Tuning an antibody Fv against a Haloferacales HicA toxin

A tryptophan on the target's last helix is the landmark of this site, with aromatic neighbors around it and charged residues at the edges. The target is a HicA family toxin from a type II toxin-antitoxin system of Haloferacales. Nothing here is measured; all structures and outcomes are predictions.

Target sequence: MSGPPRDFSGREIVSVLSSFGYRKDRQRGSHAIMKYTNPDTNEVRTVTVPLHDRVKIGTLQSIAEQCGADDFDAWCRWIDEHR

Starting Fv: VH: QVQLPESGPRLVKPSETLSLTCSVSGESISRGNALWTWIRQHPGKGLEWIGNIAYTGFPIYSPSLKTRLTISIDTSKNQFYLRLNSATAADTAVYYCARLVFGKIKGVFVPTGMDVWGQGTTVTVSS VL: DIVMTQSPLSLPVTPGEPASISCRSSQSLVNAIGGNNLDWYLQKPGQSPQLLIYLASNRASGVPDRFSGSGSGTYFTLKISRVEAEDVGVYYCMQSLKLPLTFGQGTKVEIK

Here is the predicted structure of the unmutated complex.
Amino acid sequence: MSGPPRDFSGREIVSVLSSFGYRKDRQRGSHAIMKYTNPDTNEVRTVTVPLHDRVKIGTLQSIAEQCGADDFDAWCRWIDEHR
Amino acid sequence: QVQLPESGPRLVKPSETLSLTCSVSGESISRGNALWTWIRQHPGKGLEWIGNIAYTGFPIYSPSLKTRLTISIDTSKNQFYLRLNSATAADTAVYYCARLVFGKIKGVFVPTGMDVWGQGTTVTVSS
Amino acid sequence: DIVMTQSPLSLPVTPGEPASISCRSSQSLVNAIGGNNLDWYLQKPGQSPQLLIYLASNRASGVPDRFSGSGSGTYFTLKISRVEAEDVGVYYCMQSLKLPLTFGQGTKVEIK
Repeated sequence: MSGPPRDFSGREIVSVLSSFGYRKDRQRGSHAIMKYTNPDTNEVRTVTVPLHDRVKIGTLQSIAEQCGADDFDAWCRWIDEHR
Repeated sequence: QVQLPESGPRLVKPSETLSLTCSVSGESISRGNALWTWIRQHPGKGLEWIGNIAYTGFPIYSPSLKTRLTISIDTSKNQFYLRLNSATAADTAVYYCARLVFGKIKGVFVPTGMDVWGQGTTVTVSS
Repeated sequence: DIVMTQSPLSLPVTPGEPASISCRSSQSLVNAIGGNNLDWYLQKPGQSPQLLIYLASNRASGVPDRFSGSGSGTYFTLKISRVEAEDVGVYYCMQSLKLPLTFGQGTKVEIK
């Protein structure tokens, strides 16, 4: 097995982000607005997560980019490790 | 200098609730790159992770204790808490709070160790 | 659960000589970005644990450079290049890759 799984729900993604200090700022319909405040700079990173049971791969790539991920496969492994 | 003193009753009767407080001084508990952690050490034994909590109030628990365990946080008091219900003699231990730091590397979060520990408080569960 | 196994469990040392402690994990500790989620802690007599090494090989702030960590995957080593009297205590490895976080059983280092 060489590639990470990519079958994540929006709730799994929200759970992983929450466990590392993202806060759920609000929900807009089927989307959770997640925010992380950098403790050194006070800059806020915002990540929007659709709360679908299975998030499509293009949307997963967008979520990873919003998280600042340089490597989509590593981001997926990280989600899988903590879901 | 960051300090994490533990406090609470040192003697707990069986079936009662073990309750401890960790008071964080020298920094804000609202630090976004820390998980506020409880560890215990049974008499003459090694270290056991109990759980942790992010400043947002999101807890993670050891599976072996999860059904009896609550970890909570009050950022306005700069404190986090441990409650362990239905205590037994097996819960007798030294309890530590610790700060587990994580870094953001290539867009993911990676733990970088428990770099600050409290002094520990001994809790005895006995009739 | 990931089981952490330390060797030796007791390590008598002579000051000025090197010491080595190993830690094996029941599963690989390689994280999503290729690092190893393995820490080393020292608990000196009567004290709380203190962090020595994180991510297998990085010394924590204030830790003397006589301490070094190495290894990857399932096998890790802590080395003390020249043991000093203040280095006595119980050394623990810990994995932070998967929940629950788990410690080795400890290695007691003492002056012989």

Antibody residues are marked heavy or light and numbered sequentially along each chain. Each design is built on the baseline, meaning the best design so far, and compared with it.

1. Heavy Tyr55 to Phe comes with heavy Val108 to Asn. The tyrosine grazes target Gly21 and Arg23, while the valine, in CDR-H3, rests against target Trp75 and Trp78. Swapping in this pair is predicted to leave the Fv a far weaker binder. No reliable pose emerges. A polar amide probably suits the tryptophans poorly, but the two mutations cannot be judged separately.

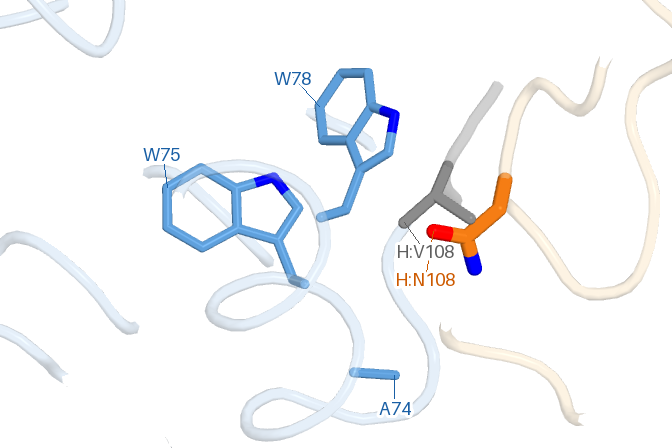
Heavy Val108 to Asn, overlaid on the earlier pose, with the old side chain gray, the new one orange and target Ala74, Trp75 and Trp78 blue. These views use one predicted model apiece and draw its polar contacts as dashes; some don't hold up in repeat predictions, and the text doesn't count them.

2. Heavy Phe109 to Met replaces a CDR-H3 ring lying among target Phe20, Tyr22, Tyr36 and Trp78. Our calculations indicate that this is roughly neutral toward complex formation, so Phe stays. Met keeps the backbone hydrogen bond to target Trp78 and all the packing except Tyr22, though heavy Gly32 loses its bond to target Tyr36. A flexible hydrophobic chain apparently covers much of the same surface.

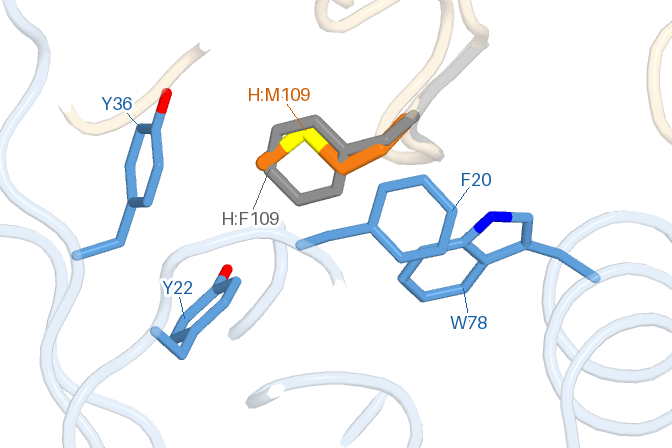
Heavy Phe109 to Met, with target Phe20, Tyr22, Tyr36 and Trp78.

3. Light Leu99 to Pro changes a CDR-L3 residue with no consistent target contact. It would seem that this leaves predicted affinity higher, and it becomes the baseline. Pro sits against target His82, while heavy Leu35 gains contact with target Phe20 and heavy Thr56 with target Gly21. Proline's restricted backbone may help seat both chains.

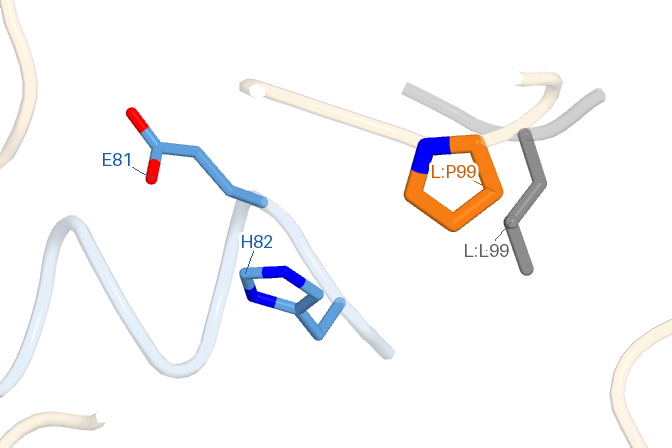
Light Leu99 to Pro, with target Glu81 and His82.

4. Heavy Val108 to Arg alters the side chain touching target Trp75 and Trp78. Here's the takeaway: predicted binding deteriorates sharply. The complex cannot be modelled with confidence. Arginine can stack on tryptophan, but here its length and charge are probably hard to accommodate.

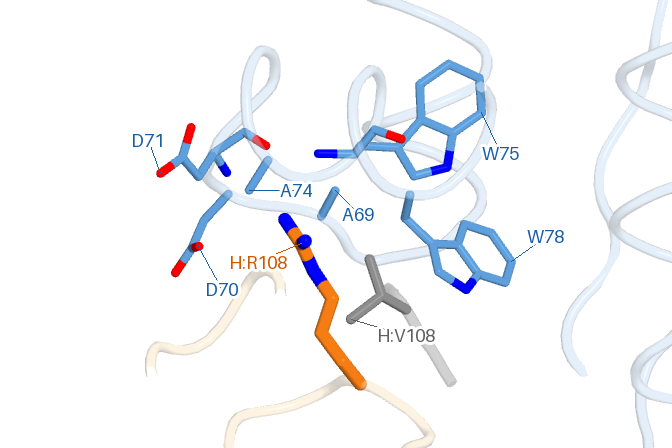
Heavy Val108 to Arg, overlaid on the earlier pose, near target Asp70, Ala74, Trp75 and Trp78.

5. Heavy Asn33 to Leu changes a CDR-H1 residue resting on target Pro39. The mutation may render the Fv far less potent at binding, according to the prediction. Leu only skims target Tyr36, Asn38 and Asp40. Heavy Leu35 also loses target Phe20, and light Pro99 loses target His82. The smaller, polar Asn may fit better beside this largely polar loop.

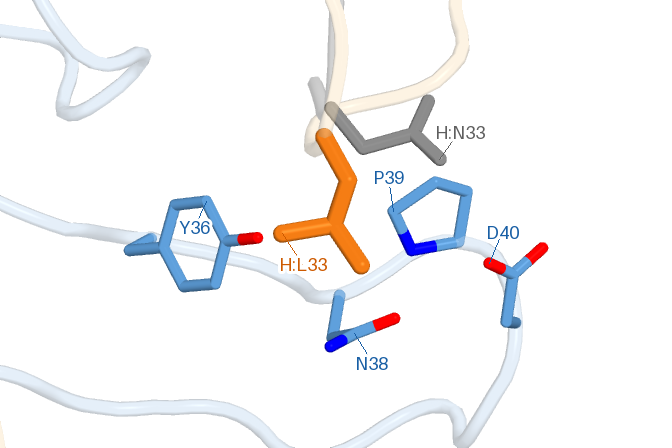
Heavy Asn33 to Leu, with target Tyr36, Asn38, Pro39 and Asp40.

6. Heavy Thr56 to Gln comes with heavy Val108 to Phe. The threonine, in CDR-H2, hydrogen-bonds to the backbone of target Ser18 and touches target Gly21 and Arg23; the valine meets the tryptophan pair. These mutations leave the predicted hold on the target far looser, with no dependable pose. Either larger side chain could crowd its surroundings, and neither can be singled out.

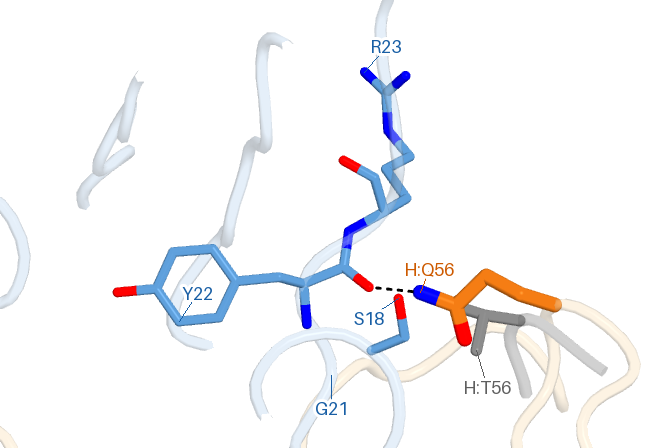
Heavy Thr56 to Gln, with target Ser18, Gly21, Tyr22 and Arg23.

7. Heavy Val108 to Ile comes with light Lys98 to Arg. The valine lies against target Trp75 and Trp78, and the CDR-L3 lysine against target Glu81. Swapping in both is expected to make a stronger binder, and both join the baseline. Ile keeps the tryptophans and reaches target Ala74; Arg keeps Glu81 and hydrogen-bonds to the backbone of target Asp80. The gain could reflect the extra packing, the new bond or both.

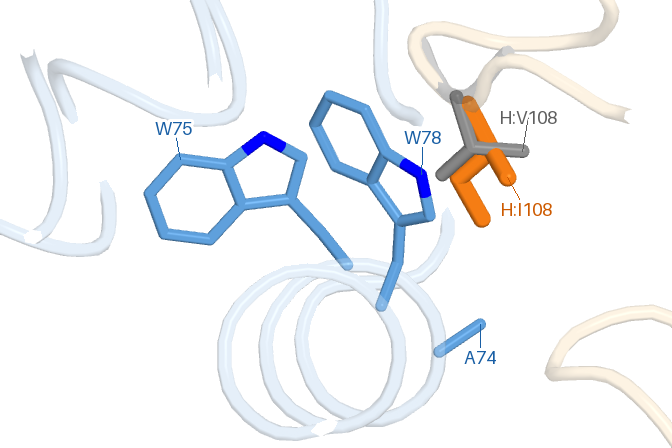
Heavy Val108 to Ile, with target Ala74, Trp75 and Trp78.

8. Heavy Gly32 to Ser adds a side chain where the CDR-H1 backbone hydrogen-bonds to target Tyr36. Our calculations indicate little effect on complex formation, so Gly stays. Ser leans on Tyr36 and bonds to the backbone of target Thr37, but light Arg98 loses its bond to target Asp80 and light Pro99 leaves target His82. The gains and losses plausibly cancel.

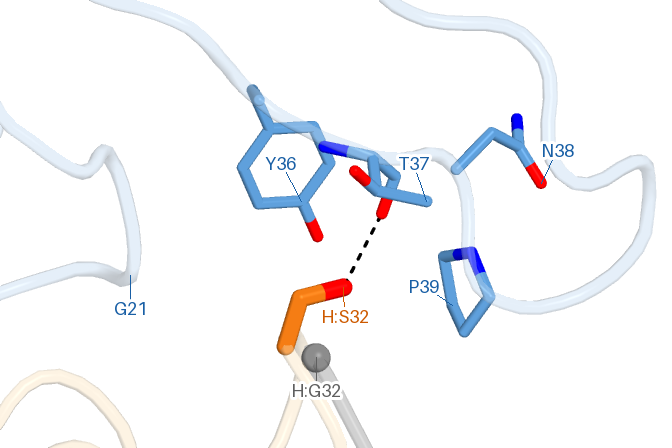
Heavy Gly32 to Ser, with target Tyr36, Thr37, Asn38 and Pro39.

9. Light Val30 to Ile enlarges a CDR-L1 residue that only brushes target Glu81. It would seem that predicted affinity stays about where it was, and the baseline is unchanged. Ile makes the same glancing contact, so its extra carbon probably has little to pack against.

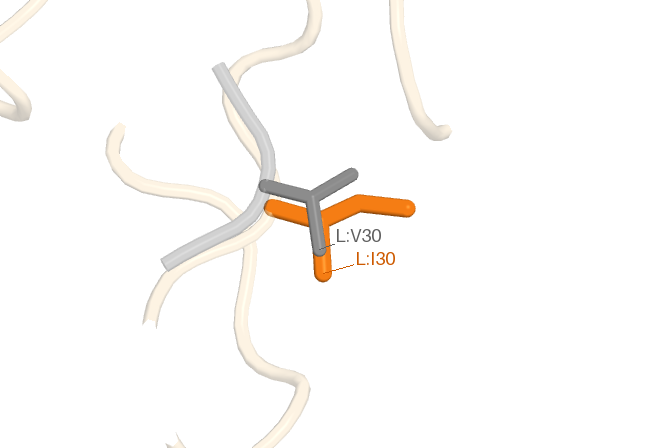
Light Val30 to Ile, with no target residue near enough to draw.

10. Light Ala32 to Gly removes a CDR-L1 methyl group touching target Ala74 and Trp78. The takeaway is that computed binding holds roughly steady, and Ala stays. Gly just grazes target Ala74 and Arg77, which suggests that the methyl's packing contributes little.

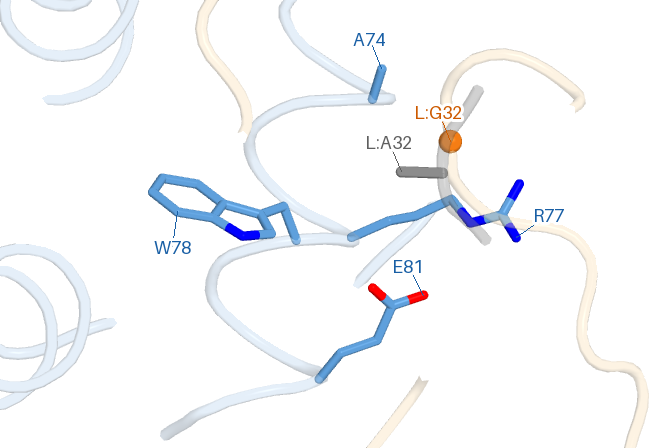
Light Ala32 to Gly, with target Ala74, Arg77, Trp78 and Glu81.

11. Heavy Ile108 to Lys replaces the side chain nestled against target Ala74, Trp75 and Trp78. This is predicted to render the Fv much less potent at binding. No trustworthy pose results. As with Arg, a long, charged chain seems a poor match for this nonpolar patch.

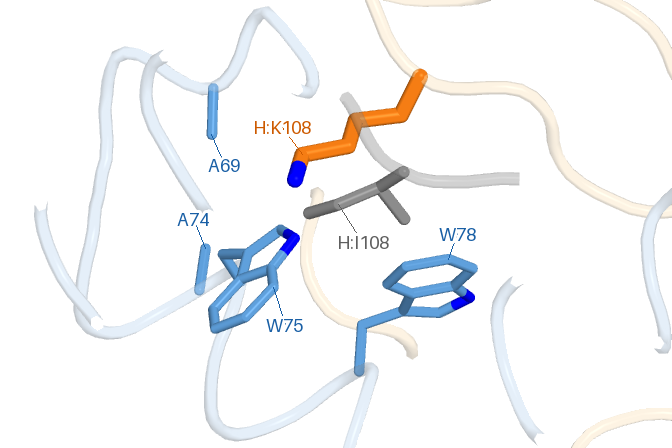
Heavy Ile108 to Lys, overlaid on the earlier pose, near target Ala69, Ala74, Trp75 and Trp78.

12. Heavy Phe102 to Met comes with light Asn31 to Met. The CDR-H3 phenylalanine contacts target Phe20, and the CDR-L1 asparagine scarcely reaches target Glu81. Together they leave the modelled hold looser. Heavy Met102 still meets Phe20, while light Met31 has no stable partner. Heavy Arg31 gains a salt bridge to target Asp40, but heavy Phe58 loses target Ser19 and heavy Phe109 loses its bond to target Trp78. Lost ring-to-ring packing may matter, though either mutation could be responsible.

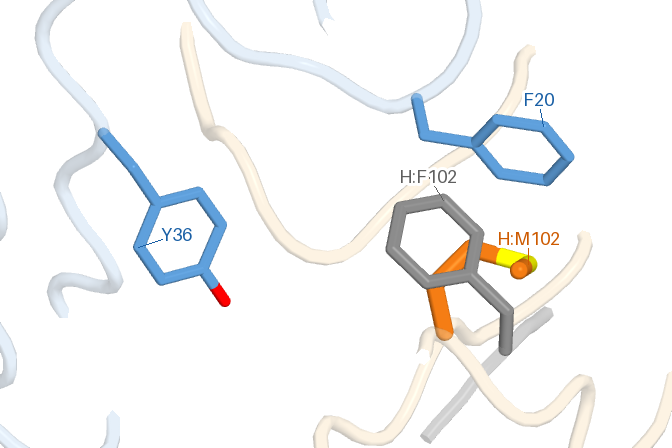
Heavy Phe102 to Met, with target Phe20 and Tyr36.

13. Heavy Phe109 to Asp changes the residue surrounded by target Phe20, Tyr22, Tyr36 and Trp78. Swapping in Asp is predicted to leave a weaker binder. It retains the backbone bond to Trp78 and forms a salt bridge with target Arg45, but the aromatic packing disappears. Since Met is tolerated here, the likely need is hydrophobic bulk, which a charge pair does not replace.

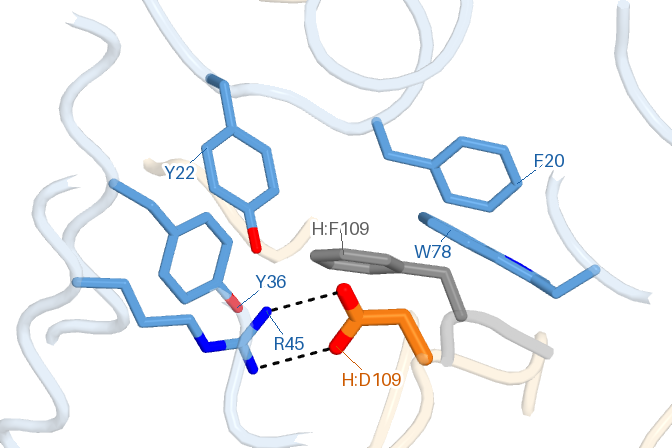
Heavy Phe109 to Asp, with target Phe20, Tyr22, Tyr36, Arg45 and Trp78.

14. Heavy Phe58 to Leu replaces a CDR-H2 ring lying along target Ser15, Ser18 and Ser19. Our calculations indicate that this disfavors complex formation. Leu touches the same serines and its neighbors gain contacts, while heavy Ile108 loses target Ala74 and light Arg98 its bond to target Asp80. These mixed changes do not clearly explain the result; a flat ring may simply cover the helix better.

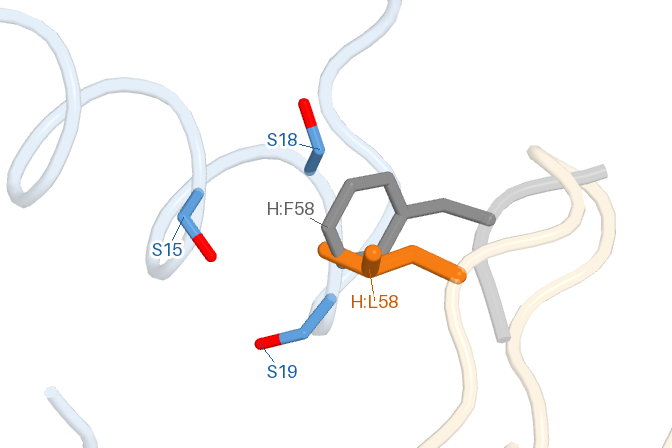
Heavy Phe58 to Leu, with target Ser15, Ser18 and Ser19.

15. Heavy Ile60 to Lys changes a CDR-H2 residue touching target Ser19. It would seem that this leaves computed affinity higher, and it becomes the baseline. Lys hydrogen-bonds to the backbone of target His82, probably helped by its reach and terminal amine. Heavy Ala54 gains target Phe20, although some contacts elsewhere lapse, including heavy Ile108 with target Ala74. Heavy Arg31 also pairs with target Asp40, but that bridge appears in designs 12 and 13 too, so it guarantees no improvement.

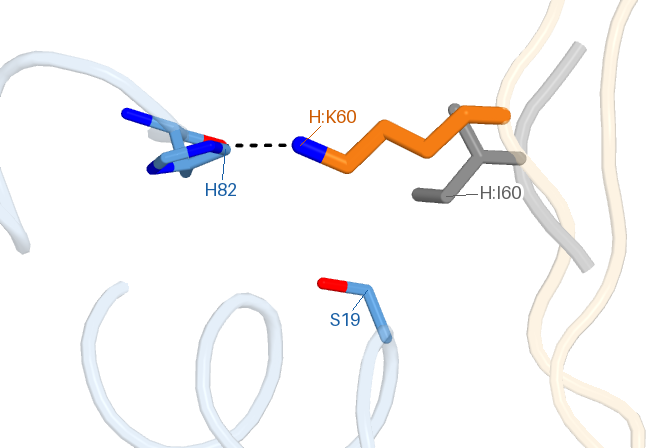
Heavy Ile60 to Lys, with target Ser19 and His82.

Design 15 is the best overall and is predicted to bind far better than the start, with a confidently modelled interface. It carries heavy Ile60 to Lys, heavy Val108 to Ile, light Lys98 to Arg and light Leu99 to Pro.

Final Fv: VH: QVQLPESGPRLVKPSETLSLTCSVSGESISRGNALWTWIRQHPGKGLEWIGNIAYTGFPKYSPSLKTRLTISIDTSKNQFYLRLNSATAADTAVYYCARLVFGKIKGIFVPTGMDVWGQGTTVTVSS VL: DIVMTQSPLSLPVTPGEPASISCRSSQSLVNAIGGNNLDWYLQKPGQSPQLLIYLASNRASGVPDRFSGSGSGTYFTLKISRVEAEDVGVYYCMQSLRPPLTFGQGTKVEIK

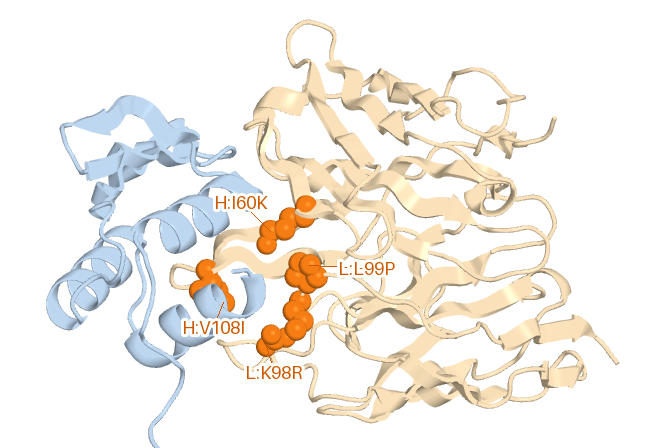
The whole final complex, with the target pale blue, the Fv pale orange and side chains that differ from the start as orange spheres.

For this target, the predictions favor hydrophobic CDR-H3 side chains against the aromatic patch. Heavy position 108 wants a compact, branched residue, Val or Ile, on target Trp75 and Trp78. Heavy 109 wants nonpolar bulk, Phe or Met, among target Phe20, Tyr36 and Trp78. Around that core, they favor heavy Phe58 along the serines, heavy Asn33 beside target Pro39, and heavy Lys60 and light Pro99 near the target's C-terminal end. Support for heavy Thr56, heavy Phe102 and light Arg98 comes only from paired mutations.

The predictions argue against Arg or Lys at heavy 108, Asp at heavy 109, and Leu at heavy 33 or 58. Asn and Phe at heavy 108 are also suspect, though neither is tested alone. Added charge fares best at the rim, where it can reach the target's backbone and leave the hydrophobic core intact.